User: A tryptophan on a helix marks this binding site on a Clostridium endonuclease. The binder is an 83-residue minibinder.

Target: MKIIIPGEPKGKARPRMSTKTGVAYTPKKTVEYENWVKECYLLTKDKKRLEGPIRADMKVFCLIPKSTSKKKREEMIKGNIRPTKKPDVDNIAKIILDSLNVIAYDDDKQIVNCCIEKWYGEEPRVELDLEEV

Starting binder: QEAALYLLNNDAEFREDLREGFRFMEKVANTVDSEELGTKLFLEFGYIMFDYGEKLMKGESREKLRKEMEEALQELKEIAEAQ

The predicted pose of the binder on its target:
């Protein structure tokens, strides 16, 4: 099952503590991105809920800066220059997989294999593939 | 993209426009055998909605922007049919 998530990838922000209530909360922009990921899943063609052990594969495509030379841009598109900046791959995997808890699978503990690759791309996105093992 | 993500969570009309656009694009993708082309079409749809959200937050008319969005989605359909 392949899911396309348009937009610049985000990483899971750490929960923050409200000084008013003392309750942990997730920042609004993190929640907004999580809801976008849910919409992309819910409207994916031939989506199905996965019950067994799951292999998750992610390709993350980061924005190429506008100031990048034509030669360097070509190398980035080819995959010869890779992004070494935030967000970190573990935080990206966290926000994507957490977003799909309850809707694509019961719990992300069902993920027994997770691969994530970070690339540059002309149109930033996350390409997610979920399969029962 | 921030504007569209905010509107998805805070504006019911934008949310409905987004979901209708997704349903339209699902039908378009069903006519395409190429996984690569289907991926590109959904990706372009996402960026059309990001542009719509950005312009809406800047105060442009929703009715005008909805029509522009519908025209852009129709162009994607024509690309799919021309393969």
């Amino acid at each position: 099952m392949k899911i396309i998530i348009p937009g610049e990838p985000k990483g899971k922000a750490r929960p923050r503590m409200s000084t008013k209530t003392g309750v942990a909360y997730t920042p609004k922009k993190t929640v907004e991105y999580e809801n976008w990921v849910k919409e992309c899943y819910l409207l994916t063609k031939d989506k199905k809920r996965l019950e067994g052990p799951i292999r998750a594969d992610m390709k993350v495509f980061c924005l190429i800066p506008k100031s990048t030379s034509k030669k360097k841009r070509e190398e980035m598109i080819k995959g010869n220059i890779r992004p070494t900046k935030k967000p970190d791959v573990d935080n990206i995997a966290k926000i994507i997989l957490d977003s799909l808890n309850v809707i694509a699978y019961d719990d992300d503990k069902q993920i027994v294999n997770c691969c994530i690759e970070k690339w540059y791309g002309e149109e930033p996105r996350v390409e997610l593939d979920l399969e029962e093992v | 993209q921030e504007a569209a993500l905010y509107l998805l969570n805070n504006d019911a009309e934008f949310r409905e426009d987004l979901r209708e656009g997704f349903r339209f694009m699902e039908k378009v993708a069903n006519t395409v055998d190429s996984e690569e082309l289907g991926t590109k079409l959904f990706l372009e749809f996402g960026y059309i909605m990001f542009d719509y959200g950005e312009k809406l937050m800047k105060g442009e008319s929703r009715e005008k922007l909805r029509k522009e969005m519908e025209e852009a989605l129709q162009e994607l359909k024509e690309i799919a049919e021309a393969q």

How do they meet?

Advisor: All structures and binding effects here come from prediction, not from laboratory measurement. The binder's first two helices lie against the target helix bearing Trp36 and Glu39, while its third crosses target Ile4 and Pro6.

User: Binder Leu43, in helix 3, rests against target Pro6, Glu123 and Arg125. Does changing leucine 43 to phenylalanine make binding tighter or looser?

Advisor: Far looser, by prediction. The design has no reliable pose, so there are no contacts to interpret.

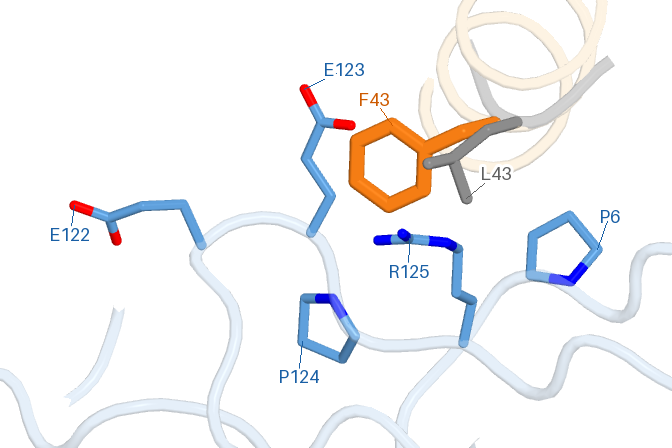
Binder leucine 43 (gray) to phenylalanine (orange), with target Pro6, Glu123 and Arg125 in blue. The close-ups each come from a single predicted structure, whose polar contacts are dashed; some don't hold up in repeat predictions, and the text doesn't count them.

User: At that same spot, is leucine 43 to tyrosine likely to make the binder stickier?

Advisor: No, it is predicted to be much less sticky. Tyrosine reaches the same partners, but binder Glu2 loses its salt bridge to target Lys10, and binder Phe22 leaves target Trp36 and Cys40. The bulky ring may shift the whole binder.

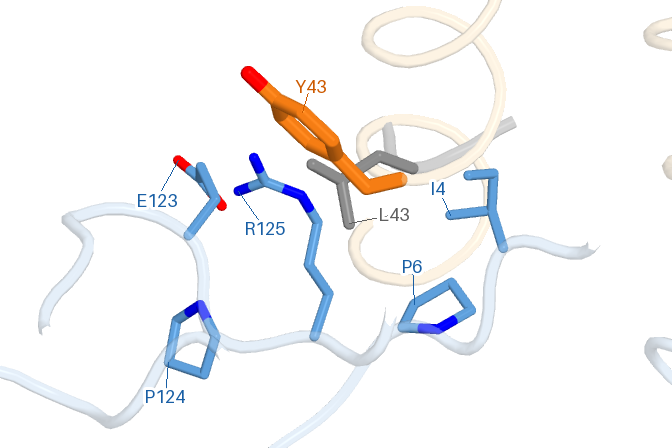
Binder leucine 43 to tyrosine, with target Pro6, Glu123 and Arg125.

User: Binder Leu5, in helix 1, lies against target Glu32, Tyr33 and Trp36. Could leucine 5 to arginine give a tighter hold?

Advisor: No, the modelled hold is looser. Arginine keeps those neighbours and hydrogen-bonds to the backbone of target Glu8, but the bridge to target Lys10 disappears. This largely aromatic patch probably prefers a nonpolar side chain.

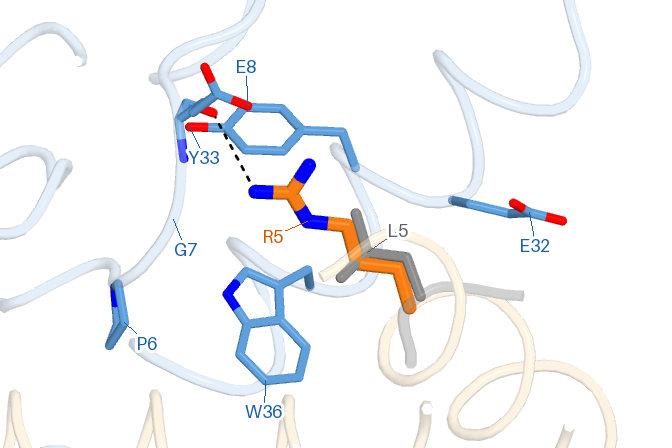
Binder leucine 5 to arginine, with target Glu8, Glu32, Tyr33 and Trp36.

User: Binder Phe22, in helix 2, touches target Trp36, Cys40 and Leu43. Does phenylalanine 22 to arginine make a stronger binder or a weaker one?

Advisor: A stronger one in the prediction, and it becomes the running best. Arginine retains only the contact with target Leu43, so these contacts do not explain the gain.

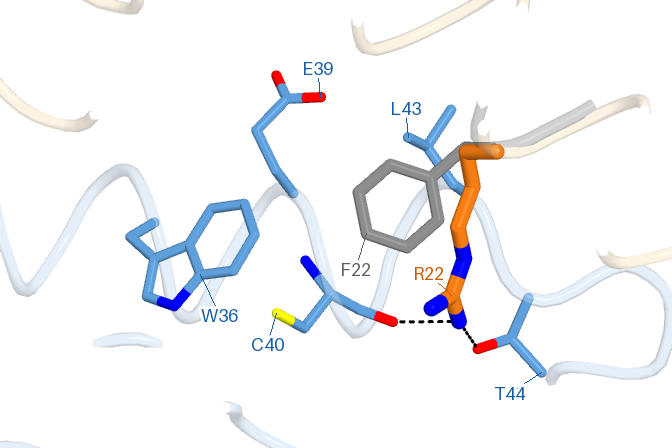
Binder phenylalanine 22 to arginine, with target Trp36, Glu39, Cys40 and Leu43.

User: Binder Tyr6, in helix 1, grazes target Glu32. Claim: tyrosine 6 to phenylalanine improves on the running best. Agree or disagree?

Advisor: Disagree; predicted binding is about equal, so tyrosine stays. Phenylalanine settles against target Glu32, and the hydroxyl seems to matter little.

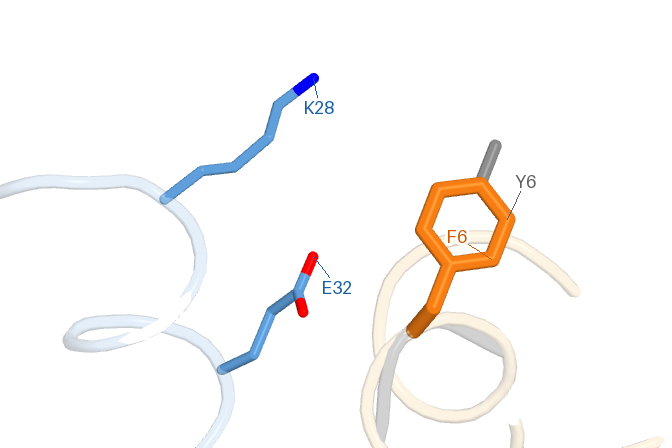
Binder tyrosine 6 to phenylalanine, with target Lys28 and Glu32.

User: Gln1, at the binder's tip, touches target loop residues Gly7 and Glu8, hydrogen-bonding to the latter's backbone. How does glutamine 1 to asparagine affect the favorability of binding?

Advisor: The computed favorability goes down. Asparagine only brushes target Glu8. Being one carbon shorter, it probably cannot place its amide within reach of that backbone.

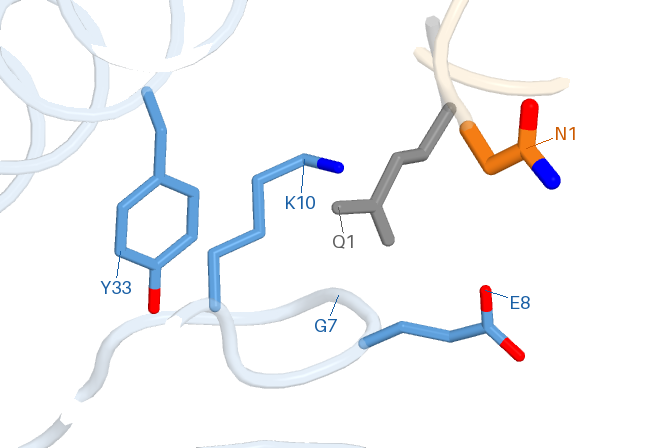
Binder glutamine 1 to asparagine, with target Gly7 and Glu8.

User: Binder Leu8, in helix 1, sits against target Trp36 and Glu39. With leucine 8 to lysine, does the design bind more tightly or more loosely?

Advisor: Much more loosely, the prediction says. Lysine forms a salt bridge with target Glu39 but gives up Trp36, and binder Arg19 loses its own bridge to that glutamate. The change apparently swaps one ion pair for another while sacrificing nonpolar cover on the tryptophan.

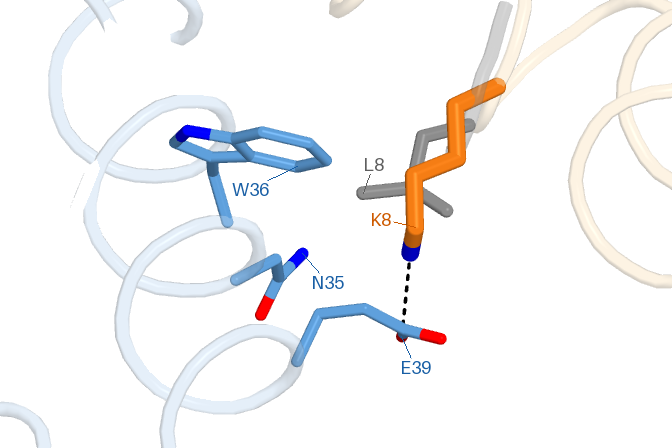
Binder leucine 8 to lysine, with target Trp36 and Glu39.

User: With Arg22 in place, binder Leu43 still touches target Pro6, Glu123 and Arg125. Is leucine 43 to phenylalanine likely to make this version stickier?

Advisor: No, it is expected to be less sticky. The ring keeps those contacts, and binder Phe42 now meets target Ile4. As with tyrosine, the site seems to accommodate a ring poorly.

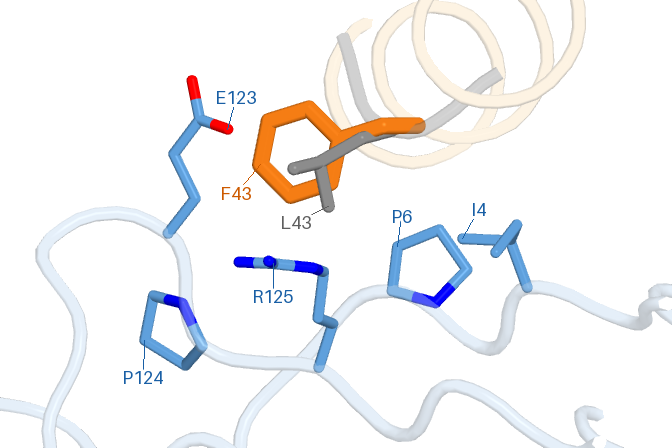
Binder leucine 43 to phenylalanine, with target Ile4, Pro6, Glu123 and Arg125.

User: Binder Glu26, in helix 2, scarcely reaches target Leu43. Could glutamate 26 to tryptophan tighten the hold?

Advisor: No, the predicted hold stays similar, and glutamate remains. Tryptophan hydrogen-bonds to the backbone of target Thr44, but its large ring apparently finds little to bury itself against.

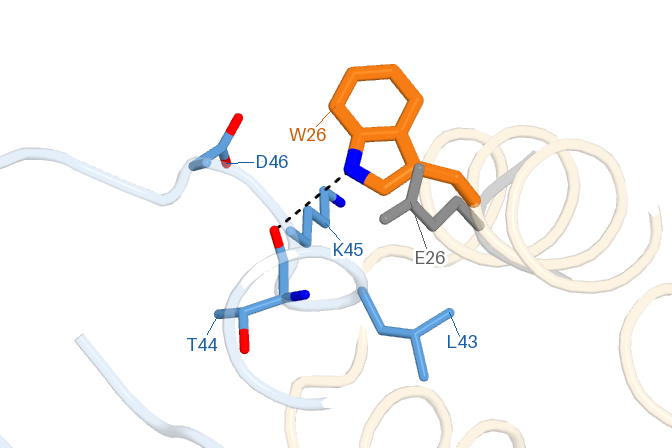
Binder glutamate 26 to tryptophan, with target Leu43 and Thr44.

User: Binder Phe42, in helix 3, makes only glancing contact with target Pro6. Which describes phenylalanine 42 to isoleucine: stronger than the running best, or weaker?

Advisor: Far stronger, as modelled, so Ile42 joins Arg22 in the running best. Isoleucine nestles against target Ile4 and Leu43, and binder Arg22 now lies against target Glu39. A compact, branched side chain probably fits between the target's strand and helix better than a flat ring.

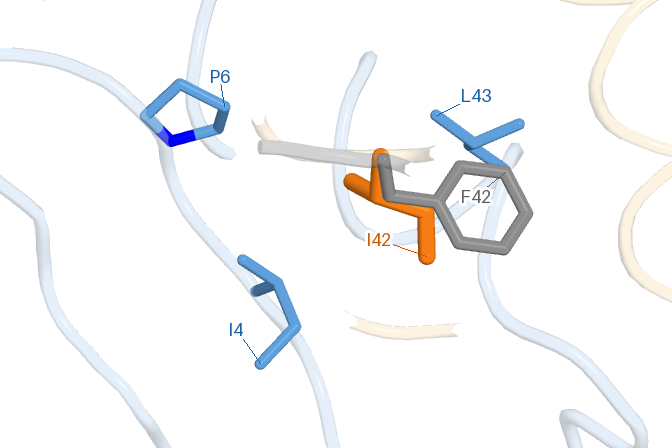
Binder phenylalanine 42 to isoleucine, with target Ile4, Pro6 and Leu43.

User: Binder Glu26 now forms a salt bridge with target Lys47. Claim: glutamate 26 to lysine gives a better binder. Agree or disagree?

Advisor: Disagree; computed binding is about equal, and the change is not kept. Lysine puts a positive charge near target Lys47 without evident cost, suggesting that the bridge contributes little, perhaps because water screens it.

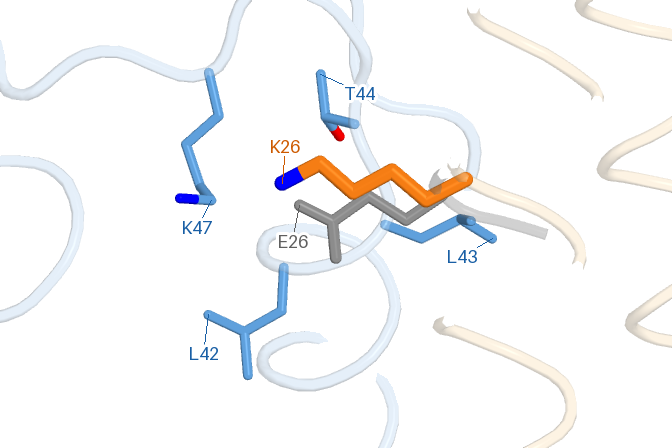
Binder glutamate 26 to lysine, with target Leu43 and Lys47.

User: Binder Arg22 now lies along target Glu39, Leu42 and Leu43, with a salt bridge to the glutamate. How does reverting arginine 22 to phenylalanine affect the favorability of binding?

Advisor: It goes down in the prediction. Phenylalanine touches target Cys40 and Leu43 but cannot pair with Glu39. Arginine likely suits this mixed surface because its carbon stem covers the leucines while its charged end meets the acid.

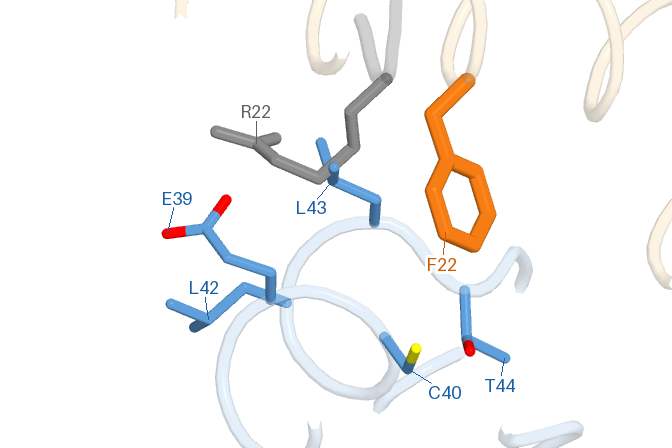
Binder arginine 22 to phenylalanine, with target Glu39, Cys40, Leu42 and Leu43.

User: The binder's own Leu43 now contacts target Ile4, Pro6 and Arg125. Is leucine 43 to serine likely to make it stickier?

Advisor: No, predicted stickiness is about unchanged, so leucine stays. Serine hydrogen-bonds to target Glu123, which also gains a salt bridge from binder Lys40. These polar contacts may offset the lost packing, which fits the idea that bulk is what hurts the aromatic variants.

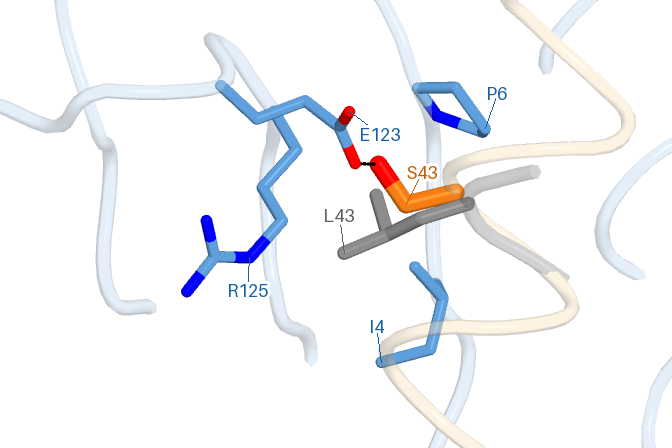
Binder leucine 43 to serine, with target Ile4, Pro6, Glu123 and Arg125.

User: Binder Glu35, in helix 3, leans on target Lys2. Could glutamate 35 to asparagine give a tighter hold?

Advisor: No, the modelled hold stays similar, and the running best stands. Asparagine makes no lasting contact with the target, so this interaction looks dispensable.

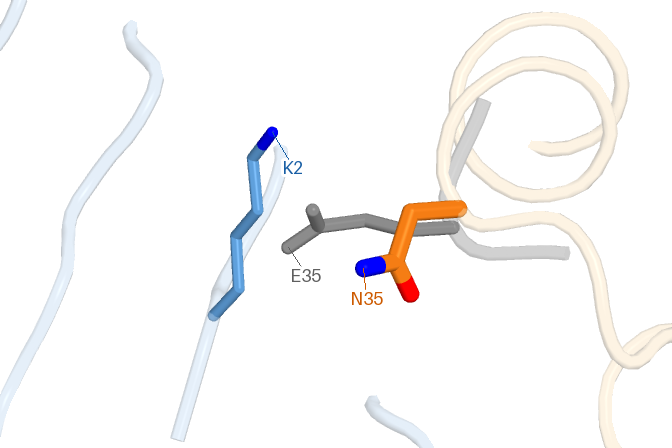
Binder glutamate 35 to asparagine, with target Lys2.

User: Back at binder Glu26, paired with target Lys47, does glutamate 26 to aspartate make a stronger binder or a weaker one?

Advisor: A weaker one, by prediction. Aspartate only skims target Leu43 and Lys45, and the distant bridge from binder Glu2 to target Lys10 is lost. Since lysine is tolerated here, losing the pairing with target Lys47 is an unlikely cause; a shift in the binder's seating may be responsible.

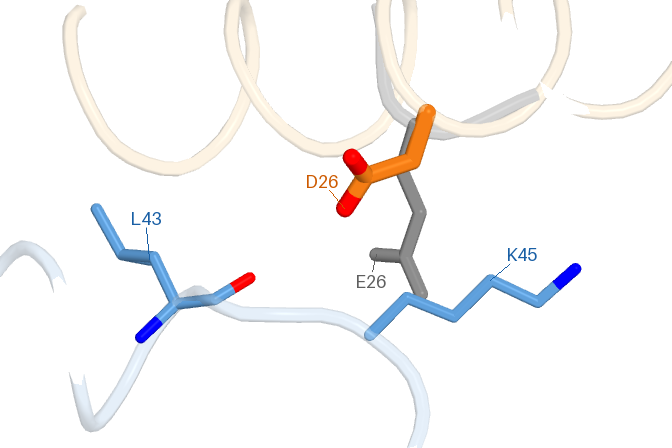
Binder glutamate 26 to aspartate, with the old binder overlaid on the new pose beside target Leu43 and Lys45.

User: Binder Asn30, in helix 2, lightly touches target Lys45 and Asp46. Claim: asparagine 30 to glutamine beats the running best. Agree or disagree?

Advisor: Disagree; it is expected to bind about equally, so asparagine stays. Glutamine touches the same loop residues just as lightly, and its extra length seems to add nothing.

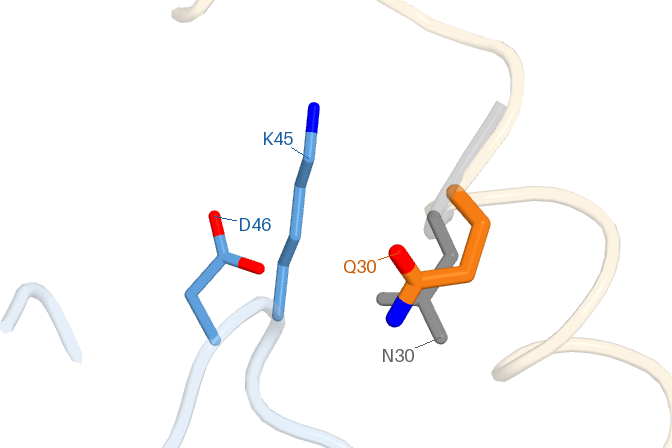
Binder asparagine 30 to glutamine, with target Lys45 and Asp46.

User: Binder Leu18, in helix 2, presses against target Trp36 and Glu39. How does leucine 18 to tyrosine affect the favorability of binding?

Advisor: The predicted favorability falls. Tyrosine touches target Trp36 and Leu43, while binder Arg22 loses its bridge to target Glu39 and bonds to the backbone of target Ile4 instead. The larger ring may push that arginine out of place.

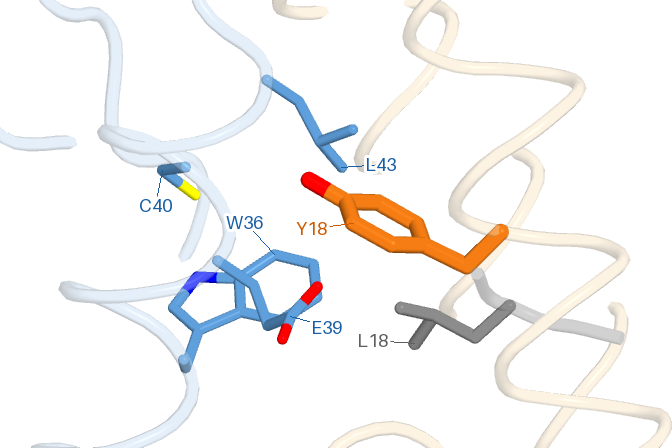
Binder leucine 18 to tyrosine, with target Trp36, Glu39 and Leu43.

User: Which design comes out best overall?

Advisor: The one combining phenylalanine 22 to arginine with phenylalanine 42 to isoleucine. It is predicted to bind far better than the start, with a confidently modelled interface.

Its sequence: QEAALYLLNNDAEFREDLREGRRFMEKVANTVDSEELGTKLILEFGYIMFDYGEKLMKGESREKLRKEMEEALQELKEIAEAQ

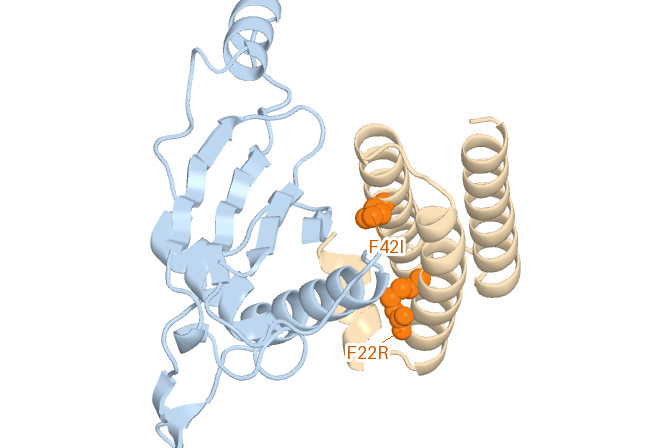
The whole final complex, with the target pale blue, the binder pale orange and the changed side chains, Arg22 and Ile42, as orange spheres.

User: What does this target want from a binder?

Advisor: The predictions favor nonpolar cover around target Trp36, supplied by binder leucines 5, 8 and 18. Beside them, target Glu39 pairs with binder Arg19 and Arg22, and position 22 does better with that long, positive side chain than with phenylalanine. At binder position 42, branched isoleucine against target Ile4 and Leu43 gives the largest predicted gain. At position 1, they favor glutamine, long enough to reach the target's backbone. Binder Tyr47 and Phe50 cover target Pro6, though no change tests them.

The predictions argue against positive charges at binder positions 5 and 8, aromatic rings at 18, 22, 42 and 43, and shortening Gln1 to asparagine or Glu26 to aspartate. Binder positions 6, 30 and 35 tolerate the changes tried, as does 26 with tryptophan or lysine and 43 with serine. An added hydrogen bond or salt bridge is not enough in these models when it comes at the expense of packing around the target's tryptophan.